# Designing a minibinder for an acetolactate synthase subunit

The target is the acetolactate synthase small subunit from Chryseobacterium.

Target sequence: MTGKKEFTVTVYMQNRTGVLNRVSIIFSRRRVNIESLNVTSSEMPGIKKVVFVLSEAEEAMRKIIRQIEKQIDVLQVYHHINSPVSAIVSNN

Starting binder: SIEVTFTTRDGRKYRLRMSEDGATLAEARILFKLALDSAANSTDKKDDKEDVRALSQLLNEALRALQ

Structure prediction before any mutation:
Amino acid sequence: MTGKKEFTVTVYMQNRTGVLNRVSIIFSRRRVNIESLNVTSSEMPGIKKVVFVLSEAEEAMRKIIRQIEKQIDVLQVYHHINSPVSAIVSNN
Amino acid sequence: SIEVTFTTRDGRKYRLRMSEDGATLAEARILFKLALDSAANSTDKKDDKEDVRALSQLLNEALRALQ
């Protein structure tokens, strides 16, 4: 194991096809392992929400997040590590 | 919503989920290509091309459902 962790990355972007394509190219060039994709309507009109679940080293993930944040029409990027510890907290 | 689940013969799982009001056809094509590229990157010709082709078939069916 080379330190890869599972992340959930949430990207809010303008509802324009070009921005999604630019984001997808970032992921493709980085050759990340994508476990799931979820596209839903966001709470705000004209804004699209895309949720990626992917596996990557934490350091590489931070670089990827910074690249996505710089894309034109990307509004906000959130991420968190999917860890068994966070699931255990719900036992209380 | 439209959901595609796919498990390769070596046990890797892909889950692609799109709400019908959350993605256009063009956006679905972009995301599906990303998923196919990810699957292809994890295979190095161990007869895994059937897995990529099967995933492609499922994604094409999902695209038709979006129309």
């Amino acid at each position: 194991m080379t330190g890869k962790k599972e992340f959930t990355v949430t990207v809010y972007m303008q509802n324009r096809t070009g921005v999604l394509n630019r984001v997808s190219i970032i992921f493709s060039r980085r050759r990340v392992n994508i476990e799931s994709l979820n596209v839903t309507s966001s709470e705000m009109p004209g804004i699209k929400k895309v949720v990626f679940v992917l596996s990557e080293a934490e350091e590489a993930m931070r670089k990827i997040i910074r690249q996505i944040e710089k894309q034109i029409d990307v509004l906000q990027v959130y991420h968190h590590i999917n860890s068994p510890v966070s699931a255990i907290v719900s036992n209380n | 919503s439209i959901e595609v689940t796919f498990t390769t013969r070596d046990g890797r799982k892909y889950r692609l989920r799109m709400s019908e009001d959350g993605a256009t056809l063009a956006e679905a094509r972009i995301l599906f290509k990303l998923a196919l590229d990810s699957a292809a990157n994890s295979t190095d010709k161990k007869d895994d091309k059937e897995d990529v082709r099967a995933l492609s078939q499922l994604l094409n069916e999902a695209l038709r459902a979006l129309q």

All structures and binding effects described here are computed predictions, not measurements.

## Candidate 1

Q: What does Gly22Val/Ala39Ile/Asn41Arg do for the starting binder?

A: It gives a better predicted binder, which becomes the template, the best design so far and the basis for further replacements. The start has no reliable docking position. Now Val22, in a loop, rests against target Val39, Thr40 and Ser41. In the first helix, Arg41 hydrogen-bonds to the backbone of target Val32 and lies against target Arg31 despite their like charges, while Ile39 makes no lasting contact.

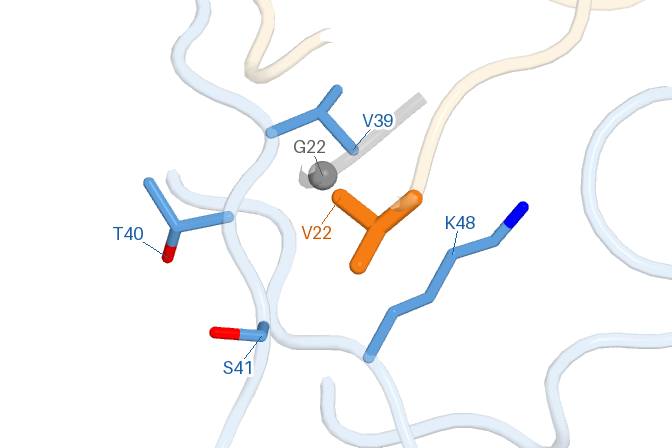
Gly22Val, old residue in gray and new in orange, with target Val39, Thr40, Ser41 and Lys48 in blue. In every panel, a dashed line is a polar contact in that particular model; the text goes by what most predictions agree on, which may be fewer bonds.

## Candidate 2

Q: How does the template respond to Val22Tyr/Glu27Thr/Ile30Leu?

A: The modelled interface deteriorates sharply, leaving no dependable binding mode. Tyrosine may be too bulky for Val22's site, and threonine cannot reproduce Glu27's salt bridge to target Lys48. Ile30, which touches target Asn21, also changes, so the cause is uncertain.

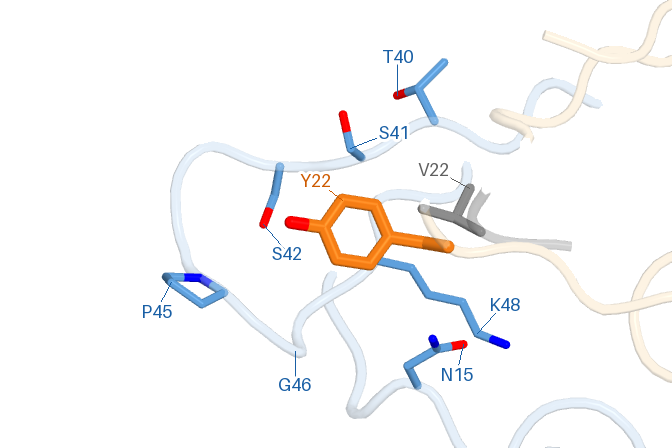
Val22Tyr amid target residues including Asn15, Thr40, Ser41 and Lys48.

## Candidate 3

Q: What follows from Arg17Trp/Glu27Phe/Leu34Glu?

A: This is a far poorer predicted binder that cannot be placed reliably. In the template, Leu34 nestles against target Ser24, Phe27, Ser28 and Ile34. Burying a carboxylate in that partly nonpolar patch is probably costly, and Phe27 in the binder cannot form a salt bridge.

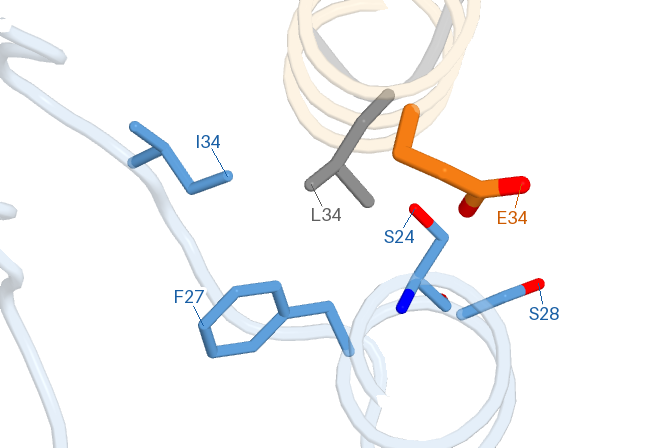
Leu34Glu beside target Ser24, Phe27, Ser28 and Ile34.

## Candidate 4

Q: How does Arg15Ser/Arg17Asn/Ala23Val fare?

A: The modelled interface improves, and all three replacements are kept. Positions 15 and 17, on the binder's second strand, still pair with target Glu35, Leu37 and Val39 through backbone hydrogen bonds, which need no arginine side chain. Val23 reaches target Val39, adding nonpolar contact that alanine lacks, and neighboring Val22 gains target Asn15 and Lys48.

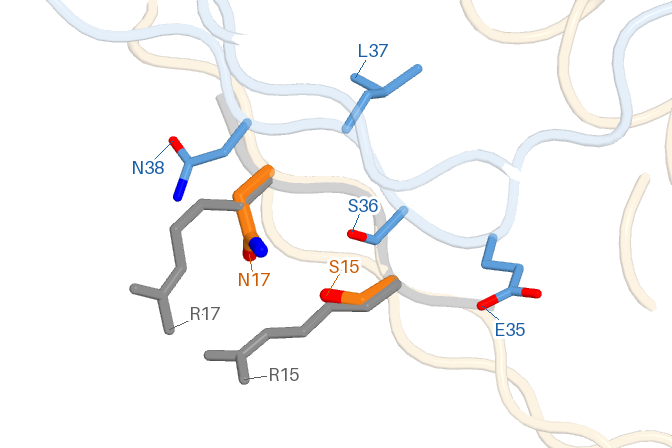
Arg17Asn and Arg15Ser alongside target Glu35, Ser36, Leu37 and Asn38.

## Candidate 5

Q: What is the effect of Thr24Asn/Leu36Phe/Leu55Phe?

A: The set is computed to be favorable and joins the template. These positions, in a loop and the two helices, make no persistent target contact before or after, so contacts do not explain the gain.

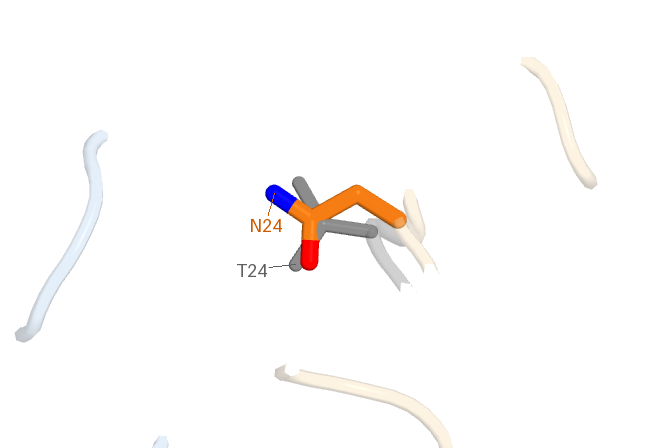
Thr24Asn, with no target residue near enough to draw.

## Candidate 6

Q: Does Lys13His/Ser38Glu/Arg41Leu help or hurt?

A: It yields a poorer predicted binder. Glu38 keeps serine's hydrogen bond to the backbone of target Ile34 and adds packing, but Leu41 gives up arginine's contacts with target Arg31 and Val32. That loss may outweigh the addition. Position 13 only grazes the target either way.

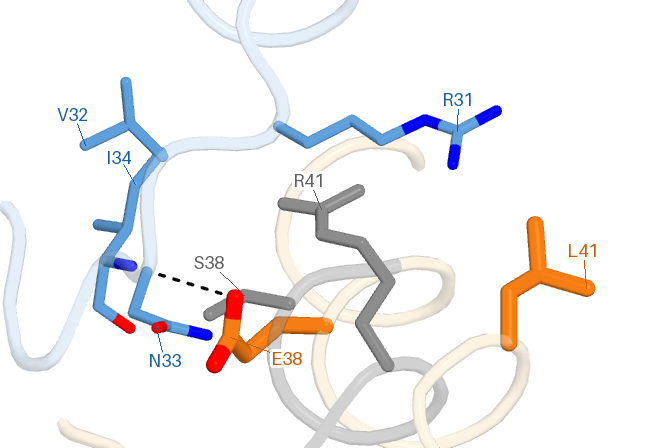
Ser38Glu and Arg41Leu near target Arg31, Val32, Asn33 and Ile34.

## Candidate 7

Q: What happens with Ser15Pro/Leu16Val/Leu31Phe?

A: The combination is computed to be strongly unfavorable, with no convincing docked structure. Proline lacks the amide hydrogen used in strand pairing, making it a likely culprit. Phenylalanine may also crowd target Leu20 and Leu37, where the template's Leu31 sits.

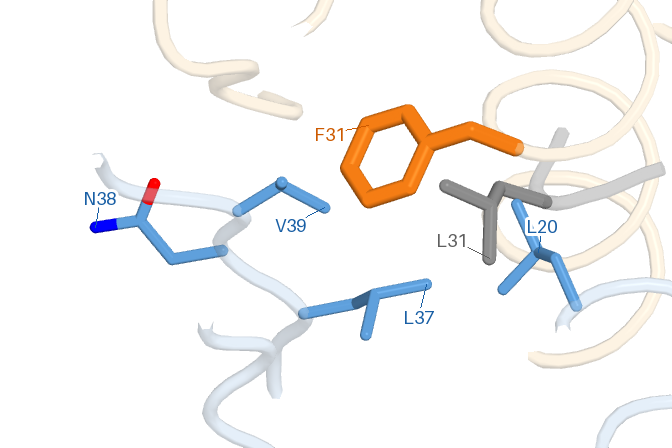
Leu31Phe with target Leu20, Leu37, Asn38 and Val39.

## Candidate 8

Q: Where does Leu16His/Glu27Tyr/Leu34Val lead?

A: The modelled interface deteriorates greatly, and the binder's placement becomes uncertain. Histidine is more polar than the leucine touching target Leu37, tyrosine removes the charge paired with target Lys48, and valine shortens the reach toward the target helix. Any of these could contribute.

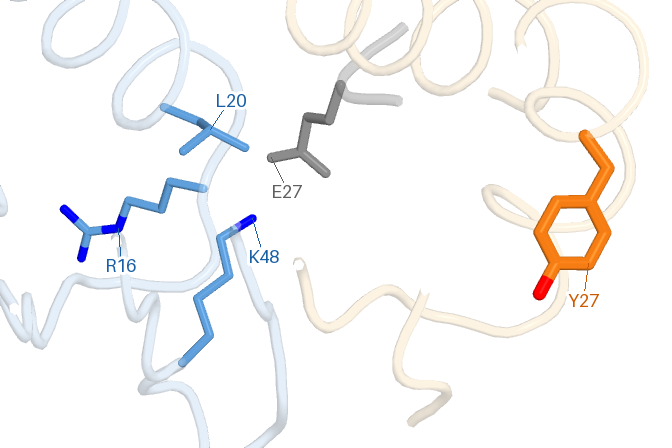
Glu27Tyr laid onto the template's pose, near target Arg16, Leu20 and Lys48.

## Candidate 9

Q: How does Ser15Glu/Leu16Phe/Leu31Ala compare with the template?

A: It is a better predicted binder and takes over as template. Glu15 preserves the strand pairing and adds a backbone hydrogen bond with target Ser36. Phe16 stays against target Leu37, while Ala31 releases that residue, keeps target Leu20 and gains a backbone hydrogen bond with target Asn21. The larger side chain at 16 may complement the smaller one at 31.

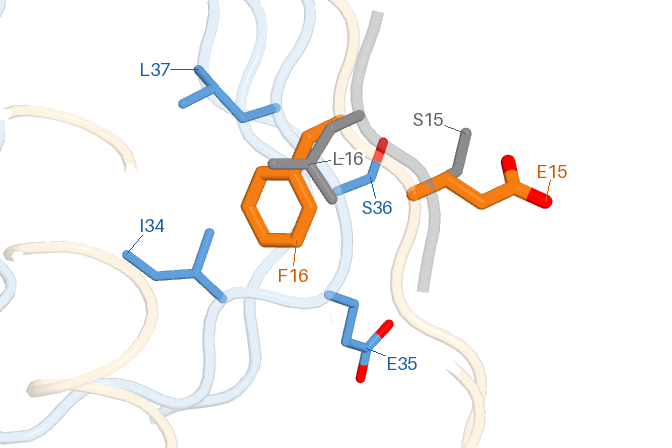
Ser15Glu and Leu16Phe beside target Ile34, Glu35, Ser36 and Leu37.

## Candidate 10

Q: What comes of Glu15Ser/Ala35Met/Asn60Asp?

A: The modelled interface improves, making this the new template. Ala35 scarcely reaches target Ile34, whereas methionine lies against both target Ile34 and Leu37, plausibly filling a hydrophobic gap. Ser15 drops the bond with target Ser36 but retains the strand pairing, and Asp60 has no regular target partner.

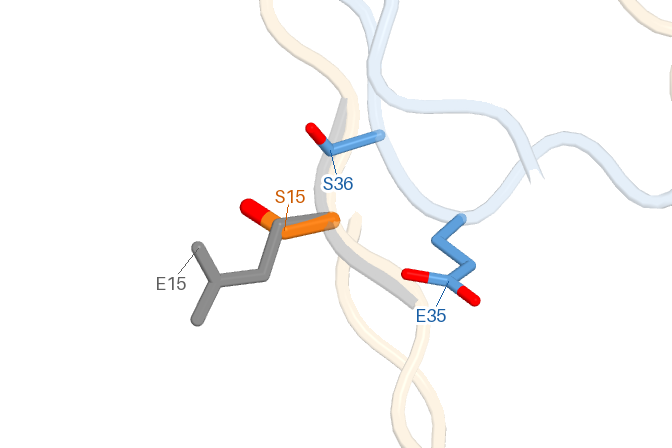
Glu15Ser next to target Glu35 and Ser36.

## Candidate 11

Q: What does Arg9Lys/Lys13Arg/Arg41Ile do?

A: It is computed to be highly unfavorable. The template's Arg41 hydrogen-bonds to target Ser28, including its backbone. Isoleucine still touches target Arg31 but cannot supply these bonds, and binder Asp37 also loses its bond to that serine. Positions 9 and 13 have little or no target contact, so suspicion falls on 41.

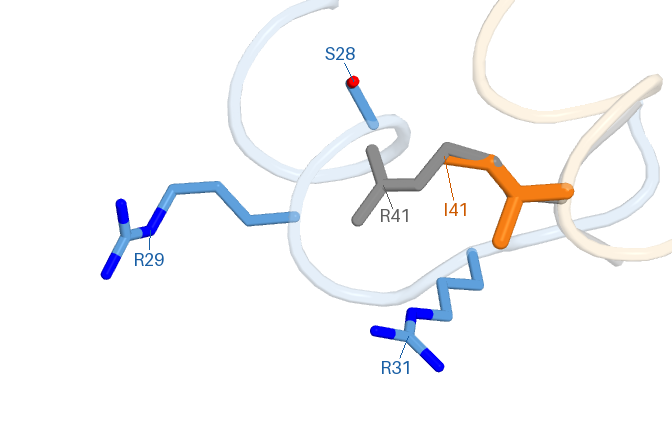
Arg41Ile with target Ser28, Arg29 and Arg31.

## Candidate 12

Q: And how does Lys13Arg/Phe16Leu/Arg41Ile fare?

A: The result is a poorer predicted binder. Ile41 again lacks the bonds to target Ser28, and Leu16 keeps target Leu37 but loses Ser36. The binder shifts and picks up hydrogen bonds to target Ser36 and Thr17, which may soften the loss.

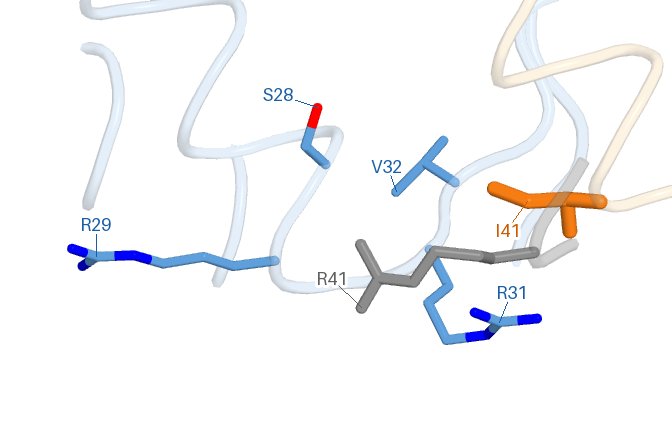
Arg41Ile near target Ser28, Arg29, Arg31 and Val32.

## Candidate 13

Q: What is the outcome of Phe16Leu/Ala26Glu/Ser56Arg?

A: The modelled interface deteriorates. Glu26 reaches target Thr17 and Arg56 makes no lasting contact, but the binder shifts, losing its second strand's hydrogen bonds to target Asn33 and Asn38. Both candidates carrying Phe16Leu move, suggesting that the ring helps seat this template.

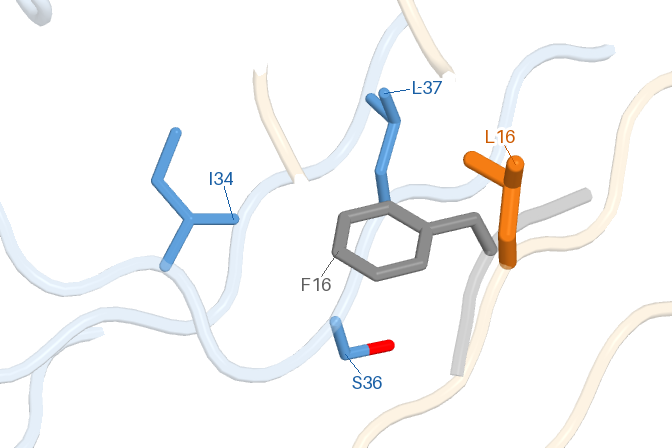
Phe16Leu beside target Ile34, Ser36 and Leu37.

## Candidate 14

Q: How does the template take Asn17Ser/Met18Phe/Glu27Ser?

A: The candidate is a much poorer predicted binder, without a trustworthy docking position. The serines may be too short to replace Asn17's hydrogen bond to target Asn38 and Glu27's links to target Gly18 and Lys48. A rigid ring may also fit badly where flexible Met18 meets target Leu20, Leu37 and Val39.

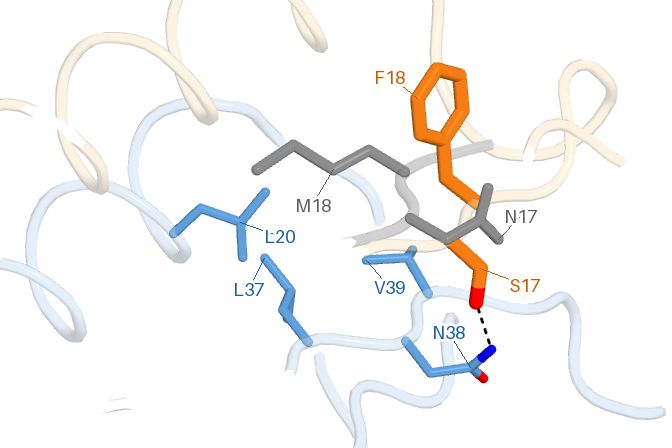
Asn17Ser and Met18Phe with target Leu20, Leu37, Asn38 and Val39.

## Candidate 15

Q: Does Thr5Arg/Ala26Glu/Arg41Ile help or hurt?

A: The set is computed to be unfavorable. Positions 5 and 26 stay clear of the target, so the visible change is again the loss of Arg41's hydrogen bonds to target Ser28. This strengthens the case for arginine, although its replacement is never tested alone.

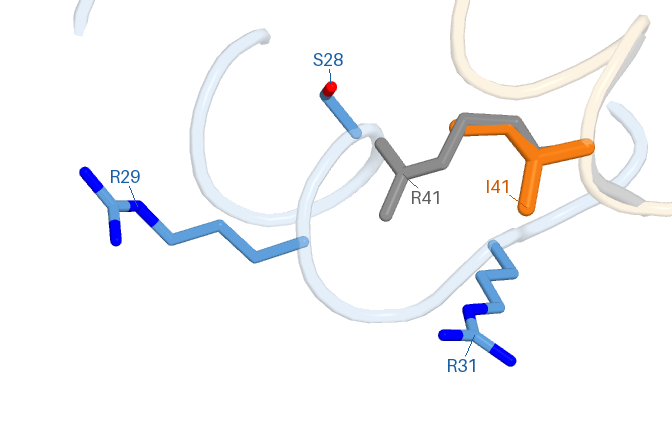
Arg41Ile beside target Ser28, Arg29 and Arg31.

## Candidate 16

Q: What results from Tyr14Phe/Ala31Leu/Ser42Ala?

A: The modelled interface deteriorates severely. Target Asn33 loses both its hydrogen bond with binder Tyr14 and its contact with binder Ser42. Leu31 regains target Leu37, but although leucine serves in earlier templates, it may now compete for space with the binder's Phe16 and Met35.

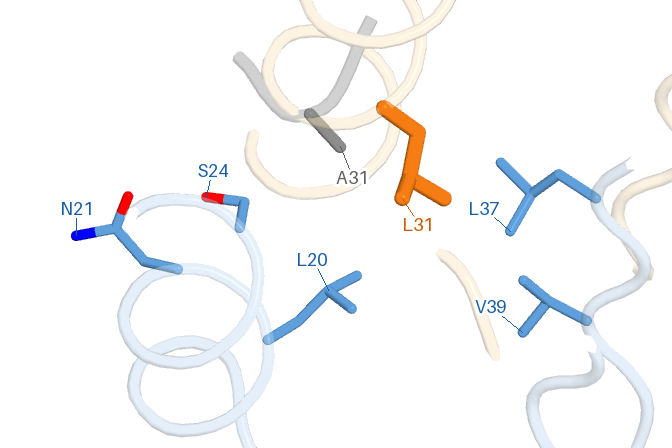
Ala31Leu among target Leu20, Asn21, Ser24, Leu37 and Val39.

## Candidate 17

Q: What happens with Ser15Leu/Asp21Asn/Leu34Arg?

A: It is a far poorer predicted binder. Contacts at positions 15 and 21 are unchanged. Arg34 hydrogen-bonds to target Asn21, but binder Ile30 loses its packing there and Ala31 its backbone bond. The long, charged side chain probably disturbs the fit between the helices.

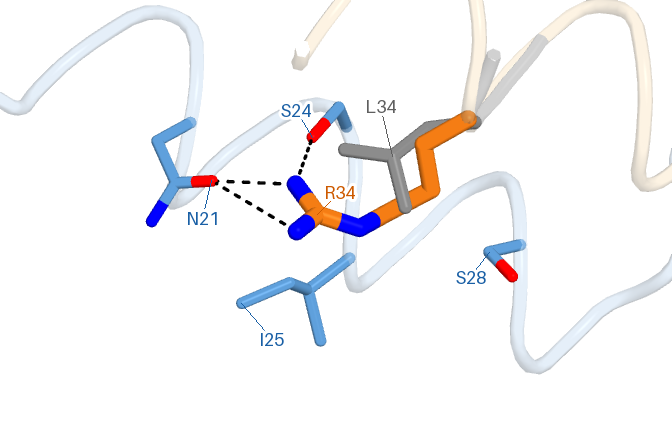
Leu34Arg with target Asn21, Ser24, Ile25 and Ser28.

## Candidate 18

Q: Where does Ser19Gly/Ser38Lys/Ile39Phe lead?

A: These replacements are computed to be very unfavorable, and no reliable complex emerges. The template's small Ser38 bonds to the backbone of target Phe27 and Val32, where lysine may not fit. Phe39 could crowd target Ile34, and Gly19 could loosen the pairing with target Val39.

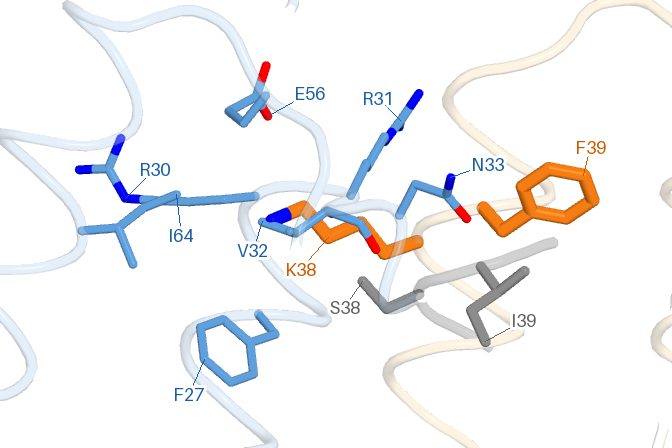
Ser38Lys and Ile39Phe laid onto the template's pose, with target residues including Phe27, Arg31, Val32 and Asn33.

## Candidate 19

Q: What is the effect of Glu27Gln/Ala31Ile/Leu34Ile?

A: Predicted binding is about unchanged, and the template stays. Gln27 loses the salt bridge to target Lys48, Ile31 touches target Leu20 and Asn21, and the binder's Ile34 keeps target Ser24 and Ile25. Either the salt bridge is dispensable or the altered packing offsets its loss.

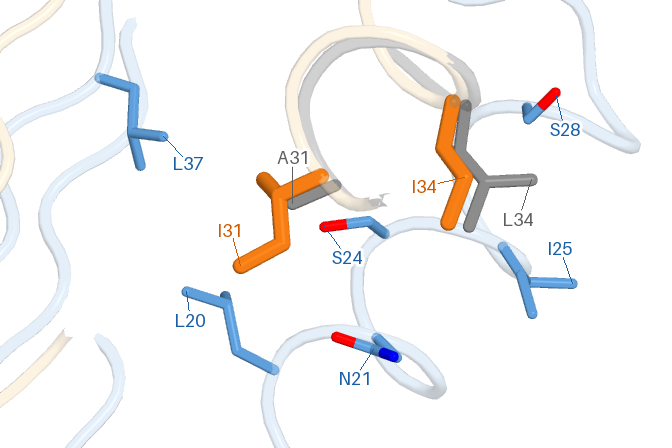
Leu34Ile and Ala31Ile with target Leu20, Asn21, Ser24, Ile25, Ser28 and Leu37.

## What the target wants

Candidate 10 is the best overall, a far better predicted binder than the start, with a confidently modelled interface. It carries Arg15Ser/Leu16Phe/Arg17Asn/Gly22Val/Ala23Val/Thr24Asn/Leu31Ala/Ala35Met/Leu36Phe/Ala39Ile/Asn41Arg/Leu55Phe/Asn60Asp.

Final binder: SIEVTFTTRDGRKYSFNMSEDVVNLAEARIAFKLMFDSIARSTDKKDDKEDVRAFSQLLDEALRALQ

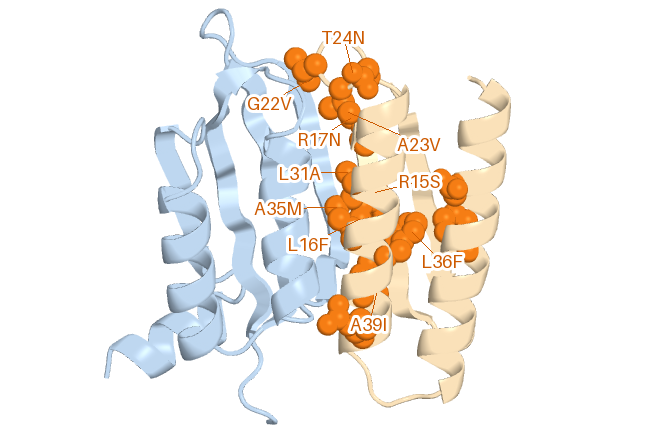
The final complex, target pale blue and binder pale orange, with side chains that differ from the start as orange spheres.

Because replacements come in groups, each residue's role is an inference. The predictions favor a binder strand whose positions 15, 17 and 19 pair with the backbone of target Glu35, Leu37 and Val39, with Tyr14 and Asn17 hydrogen-bonding to target Asn33 and Asn38. They also favor nonpolar cover for target Leu20, Ile34, Leu37 and Val39, supplied by binder Phe16, Met18, Val22, Val23, Met35 and Ile39.

Along the binder's first helix, the models prefer a small polar Ser38 and an Arg41 that bonds to target Ser28. Glu27, Ala31 and Leu34 suit the site, though glutamine and two isoleucines together do about as well. The predictions argue against proline in the paired strand, charge at 34, long charged side chains at 38, aliphatic ones at 41, and aromatic rings at 18, 22, 27, 31 or 39.